The target is a bacterial IS5 family transposase.

Target sequence: MVLEYKRLAKDRRQFLALTGLTPKEFAELHRAFRNAYEKAHPRDKTADGHIRQRKAGGGRKGRLSTTEQKLLFSLVYQKAYPLQALLGEVFELSQSRANRWIHRLMPILKQALDDLGVLPTREPSKFARQERRHQEAVELIIDGTDRRRQRPKSQAKQALHYSGKHKTHSDKNVLVVNAKTKRVGYLSQTYAGKIHDKKIVDIEAIRYPRAAILYKDTGFQGYEPKVHQTQQPKKSHARGR

Starting minibinder sequence: DEEAIEKAQFLMKIIFLMMPTLKEKRELVELVERHAKESEKIMNESPEARLIYLAEKAVFELLSKLLKEAEAQ

In silico complex, binder last:
């Protein structure tokens, strides 16, 4: 018995419950995952024809034969704690083979998630590509952390905590948040709390999608990056909160 | 520990529901039962082995109930 991606993707609700992704989201992640896998393991690819030898572990159906199946395994296996050995057998893998696969695949999944911009980027040049993958009109809100109003609180604070350079009232960052999704898409370097927000964004040189509408408050007066339009926050966007 | 067992039950329930035939659902329950029987033999050797057994037992009990309900229809 095998959990096959093609069978599972037919039930949207159950696929979401199993993987944490809709089939559409899985397909987008899979594209990035496949690219990362092929870069890391070019021998598994038939690019030079006939180079691919045998699949690891011999020839039973239900092996991780496709990059879709590899991705599916990677997403589900970690959720199975403490029953990873049981889940491995559902994929027709021994415990040792399942462990070998997960060690091989997790760096690739991390690279794929990074390439898709699931986490906030600190690289100004990557932000525009990350936001264009949403494929909708992009409304973005820029704000400073020293204001601490209505930001996606846990995600931004976790990023500051991981920097290890966090100092409470003497440090600040600039964030760019997608107004629809409420996700933090960009997180600047850490600066001294006395530096003006406009100076930070001038230093950061963030590249935006050209079609974006950027909402900025008066702390960013004079900041005019290459976007479709900049506006002051409306009461509903700023949430006057 | 209790949170981990509940999460494992939920995941295995989803896998059970996604099995398209009663035969495959039965095979999954039998697989869980085999794992629980093996884990019971070593459950006292470590806190980790005990957690694995308790989770497999809880999953087996849940899926056995669901299988009986599915067979009655």

All structures and binding effects here are computed, not measured, and may be mistaken.

## Ala55Ser

Q: Ala55, in the binder's third helix, rests against target Pro82 and Leu83. What does Ala55Ser do?

A: Predicted binding is essentially unchanged. Serine touches the same pair, suggesting room for a hydroxyl. The starting design remains the template, the best design so far, on which each variant is built and judged.

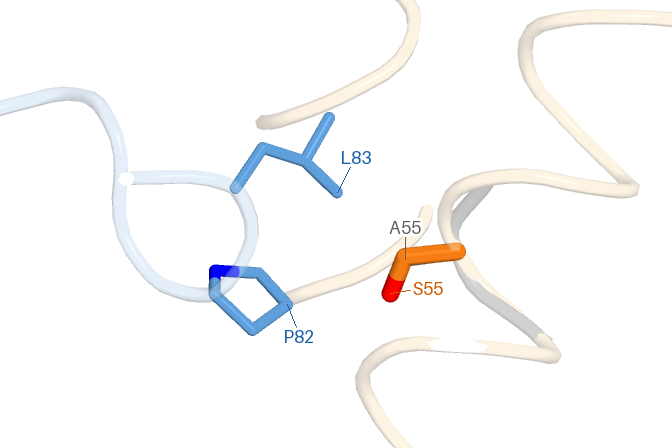
Ala55Ser, with the old side chain gray, the new one orange, and target Pro82 and Leu83 blue. The close-ups each come from a single predicted structure, whose polar contacts are dashed; the text follows the consensus of the predictions, so the two can differ.

## Ala4Glu

Q: In the binder's first helix, Ala4 touches target Tyr81. Does adding a charge with Ala4Glu matter?

A: Predicted affinity stays about level, so the template keeps alanine. Glutamate still meets Tyr81, while binder Met12 picks up target Leu83.

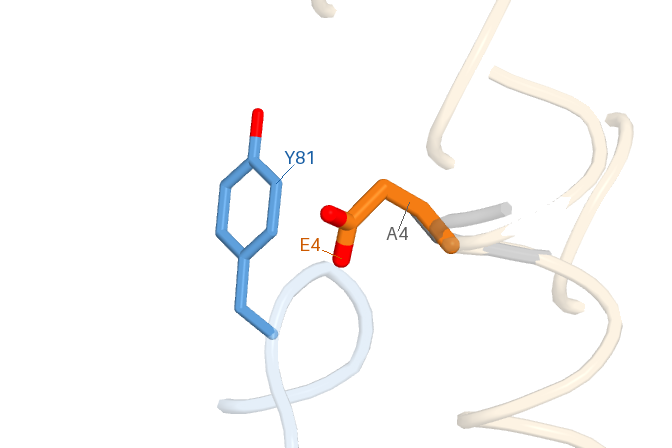
Ala4Glu beside target Tyr81.

## Glu24Ser

Q: Glu24, in the binder's second helix, forms a salt bridge with target Arg7. How does Glu24Ser fare?

A: Predicted binding is weaker, and Glu24 stays. The variant cannot be placed reliably on the target, but losing the charge pair is a plausible cause.

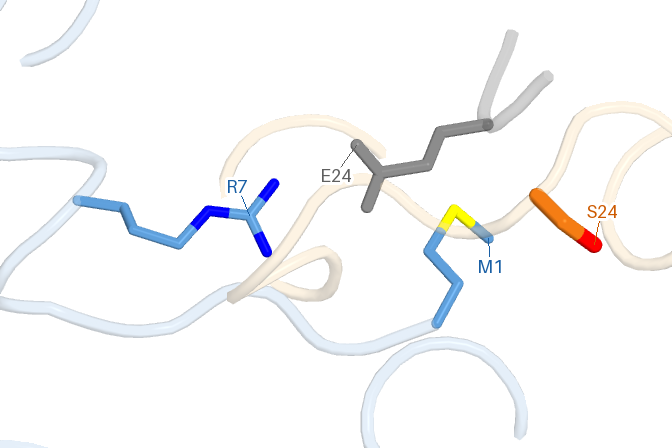
Glu24Ser overlaid on the template's pose, near target Met1 and Arg7.

## Ala8Trp

Q: Binder Ala8 lies against target Leu83. What happens with the much larger side chain of Ala8Trp?

A: This variant is expected to be a weaker binder and is set aside. Its pose is uncertain, though tryptophan may simply be too bulky for the space.

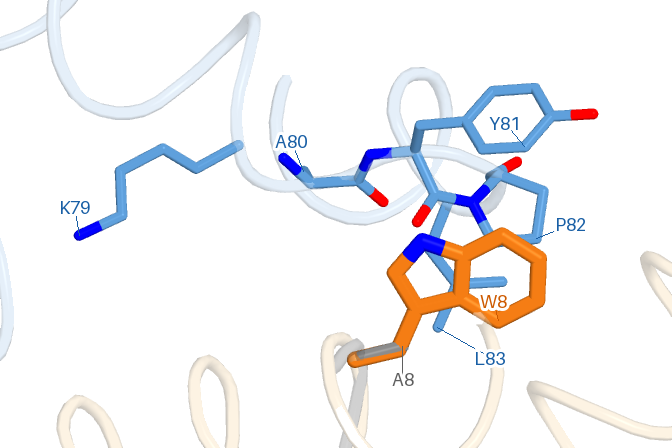
Ala8Trp overlaid on the template's pose, with target Lys79 through Leu83.

## Ala4Met

Q: Ala4Met puts a flexible, hydrophobic side chain where binder Ala4 meets target Tyr81. What is the effect?

A: Predicted affinity hardly moves, and the template stands. Methionine touches Tyr81 just as alanine does.

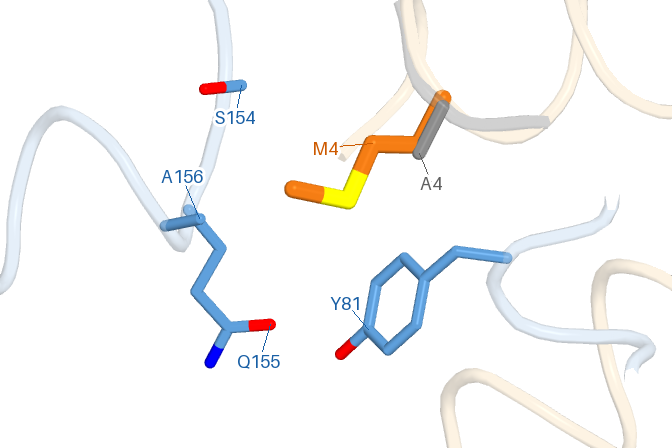
Ala4Met with target Tyr81, Ser154, Gln155 and Ala156, the template overlaid on the variant's pose.

## Val32Ile

Q: Binder Val32 contacts target Leu86 from the second helix. What does the extra carbon of Val32Ile do?

A: Predicted binding is about the same, so valine stays. The modelled placement is too uncertain to say what isoleucine touches.

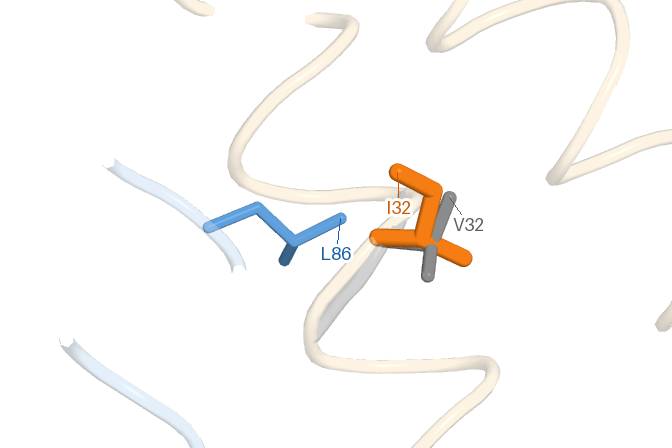
Val32Ile overlaid on the template's pose, beside target Leu86.

## Ala4Leu

Q: How does Ala4Leu, with a branched side chain, compare with the binder's alanine against target Tyr81?

A: The two are expected to bind similarly, and alanine is retained. Leucine also reaches only Tyr81, so its bulk seems to add little.

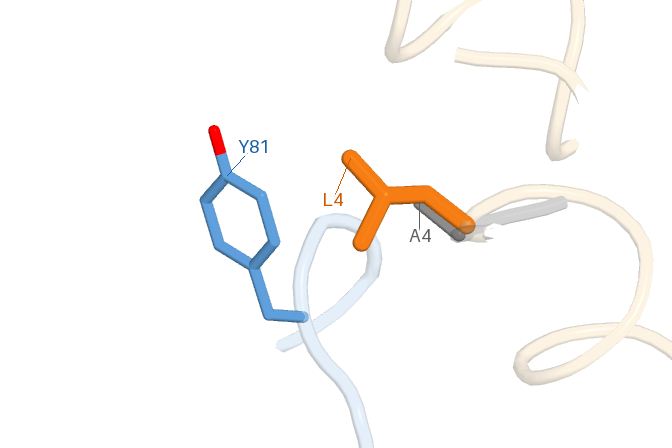
Ala4Leu beside target Tyr81.

## Ile52Val

Q: In the third helix, binder Ile52 only grazes target Pro82 and Leu83. What follows from shortening it with Ile52Val?

A: Predicted affinity holds steady, and the template is unaltered. Valine brushes the same residues, probably too lightly for one carbon to matter.

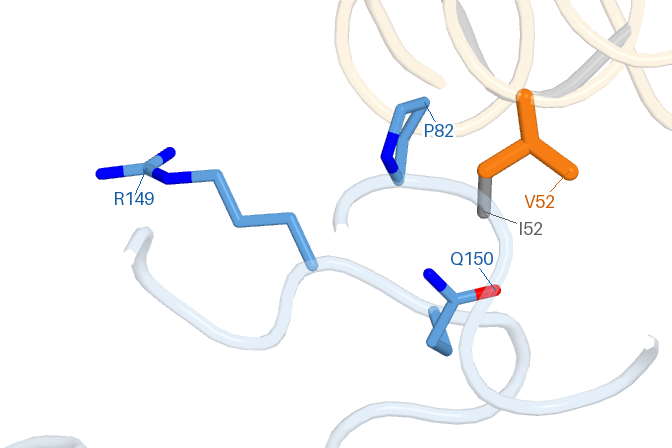
Ile52Val with target Pro82, Arg149 and Gln150, the template overlaid on the variant's pose.

## Met18Ser

Q: Met18 ends the binder's first helix and presses against target Leu8 and Gln14. How does Met18Ser fare?

A: Predicted binding is much stronger, and this variant becomes the template. Serine only skims target Leu3, Arg7, Leu8 and Gln14. Elsewhere, binder Phe10 gains contact with target Ala17, and binder Arg34 loses its salt bridge to target Glu89. Methionine probably crowds this spot, and a small residue may let the helix settle.

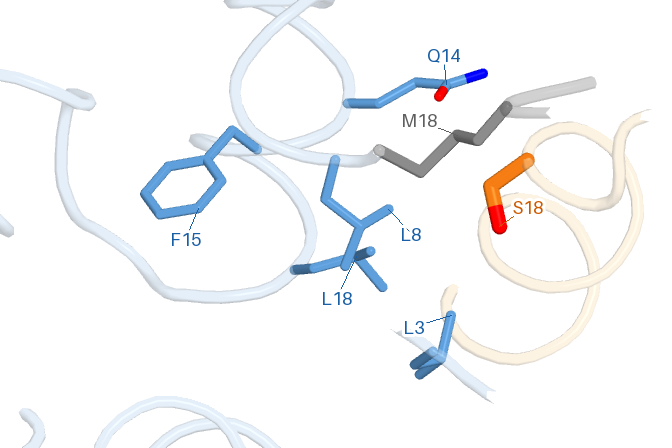
Met18Ser among target Leu3, Leu8, Gln14, Phe15 and Leu18.

## Met12Phe

Q: Midway along the first helix, binder Met12 leans on target Leu86. What does the aromatic ring of Met12Phe do?

A: Predicted affinity increases, so Phe12 joins Ser18 in the template. The ring touches target Leu83, Leu86 and Leu87, and likely covers this hydrophobic patch more fully. Meanwhile, binder Ala8 and Ile15 lose contact with target Leu83 and Leu18, respectively.

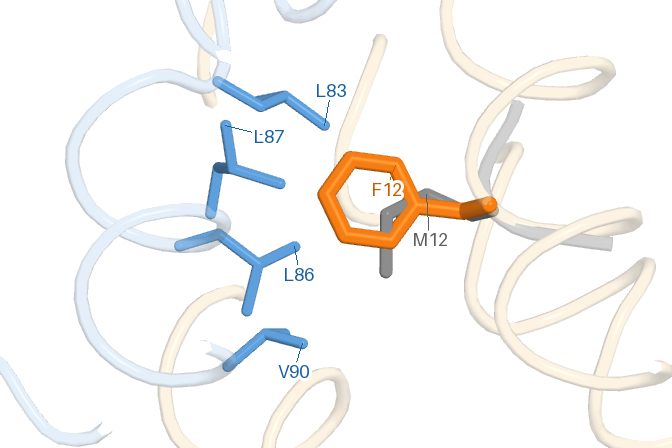
Met12Phe with target Leu83, Leu86, Leu87 and Val90.

## Ile14Arg

Q: Binder Ile14 sits against target Gln14, Ala17 and Leu18. What happens when Ile14Arg introduces a positive charge?

A: The mutation is predicted to stabilize the complex and is carried forward. Arginine hydrogen-bonds to Gln14 while still touching Ala17 and Leu18, so its polar tip and hydrocarbon stem appear to suit this mixed surface. Binder Ala8 and Ile15 regain their lost contacts, binder Ser18 settles against target Gln14, and binder Phe10 leaves target Ala17.

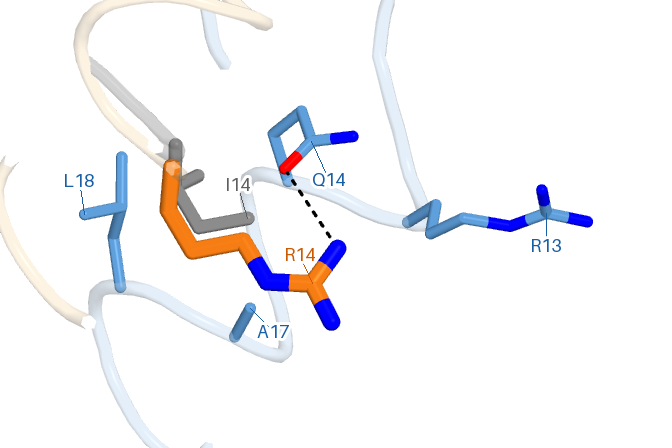
Ile14Arg with target Arg13, Gln14, Ala17 and Leu18.

## Ala55Leu

Q: Binder Ala55 still touches target Pro82 and Leu83. Does enlarging it with Ala55Leu make a difference?

A: Predicted binding is effectively unchanged, so alanine stays. Leucine keeps both partners, and shifts elsewhere may cancel out. For example, binder Arg34 recovers its salt bridge to target Glu89, while binder Ala4 and Ala8 lose target Tyr81 and Leu83.

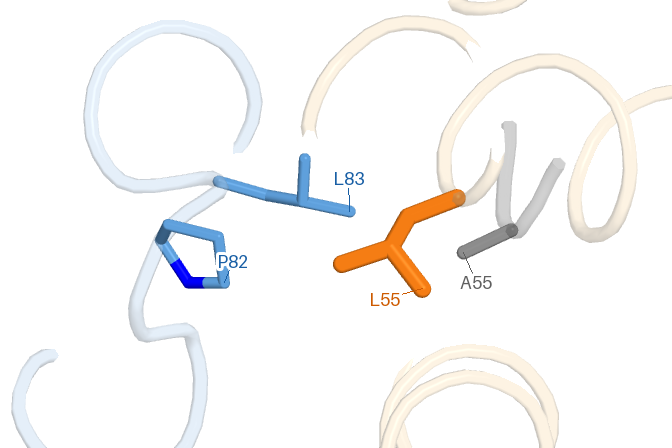
Ala55Leu beside target Pro82 and Leu83.

## Ala4Ile

Q: In the current template, binder Ala4 remains against target Tyr81. What about Ala4Ile?

A: Predicted affinity is much the same, and the mutation is not kept. Isoleucine reaches target Pro82 as well as Tyr81. Binder Ile52 also meets Pro82, while binder Ala8 loses target Leu83. Position 4 appears broadly tolerant.

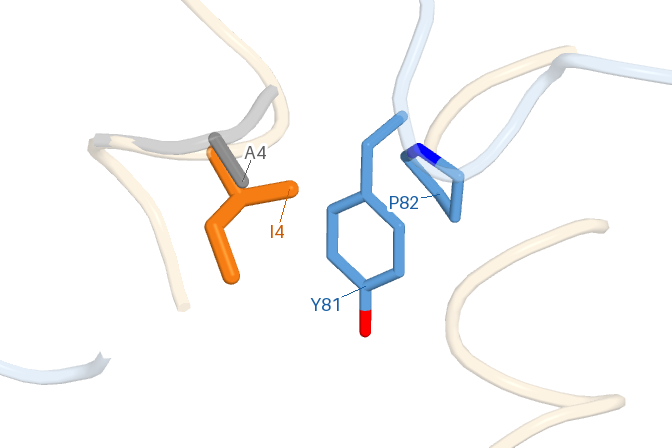
Ala4Ile beside target Tyr81 and Pro82.

## Glu27Tyr

Q: In the second helix, binder Glu27 touches target Met1 and hydrogen-bonds to its backbone. How does Glu27Tyr compare?

A: Predicted binding is reduced, so glutamate stays. Tyrosine touches Met1 without the hydrogen bond, and binder Leu28 loses its own contact with Met1. A looser hold on that residue is the likely cost.

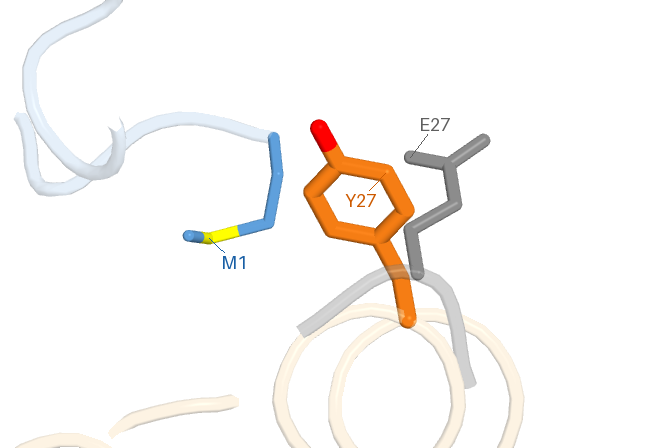
Glu27Tyr beside target Met1.

## Ser18Tyr

Q: Binder Ser18 now rests on target Gln14. What does Ser18Tyr, which carries its hydroxyl on a ring, do here?

A: Predicted affinity decreases, and serine is retained. Tyrosine hydrogen-bonds to the backbone of target Val2 and Glu4 and touches target Leu3, Arg7 and Leu8. However, binder Arg14 and Glu27 lose their hydrogen bonds, and binder Glu24 loses contact with target Met1. As with methionine, bulk here seems to disturb the surrounding fit.

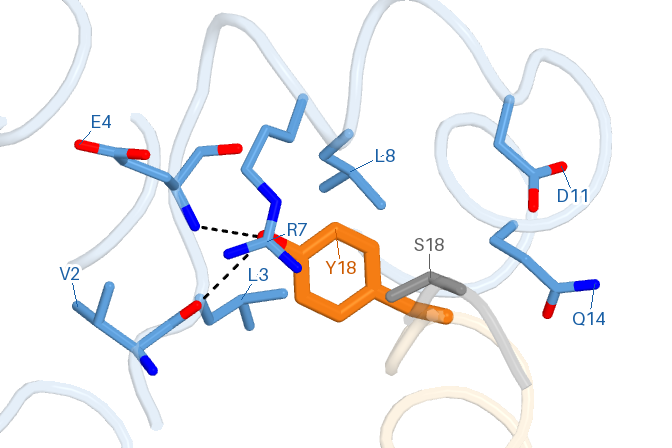
Ser18Tyr with target Val2, Leu3, Glu4, Arg7, Leu8, Asp11 and Gln14.

## Leu11Trp

Q: From the first helix, binder Leu11 contacts target Leu18, Val76, Lys79 and Ala80. What is the effect of Leu11Trp?

A: Predicted binding is far weaker, so leucine stays. Tryptophan trades Ala80 for target Leu87, and binder Phe12 picks up Ala80. Binder Arg14 loses its hydrogen bond, and binder Ala8 and Ile15 lose target Leu83 and Leu18. The large ring probably wedges the helix out of position.

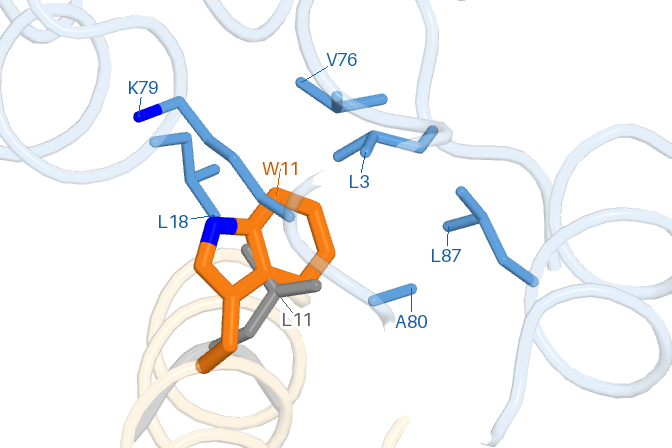
Leu11Trp among target Leu3, Leu18, Val76, Lys79, Ala80 and Leu87.

## What the target wants

The best design is Met12Phe + Ile14Arg + Met18Ser. It has a confidently modelled interface and is expected to be a much stronger binder than the start.

Final sequence: DEEAIEKAQFLFKRIFLSMPTLKEKRELVELVERHAKESEKIMNESPEARLIYLAEKAVFELLSKLLKEAEAQ

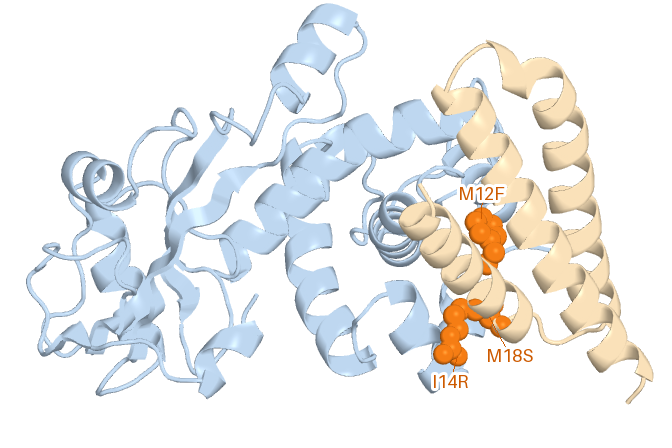
The final complex, with the target pale blue, the binder pale orange and the mutated side chains as orange spheres.

The predictions favor an interface built around the binder's first helix. Leucine at 11 fits among target Leu18, Val76, Lys79 and Ala80, and phenylalanine at 12 covers target Leu83, Leu86 and Leu87. Arginine at 14 combines packing with a hydrogen bond to target Gln14, while position 18 does best with a small serine. On the second helix, glutamates at 24 and 27 are favored for pairing with target Arg7 and the Met1 backbone.

Binder positions 4, 32, 52 and 55 tolerate the mutations tried, with no clear predicted gain. The predictions argue against tryptophan at 8 or 11, bulk at 18, and giving up the polar contacts at 24 and 27.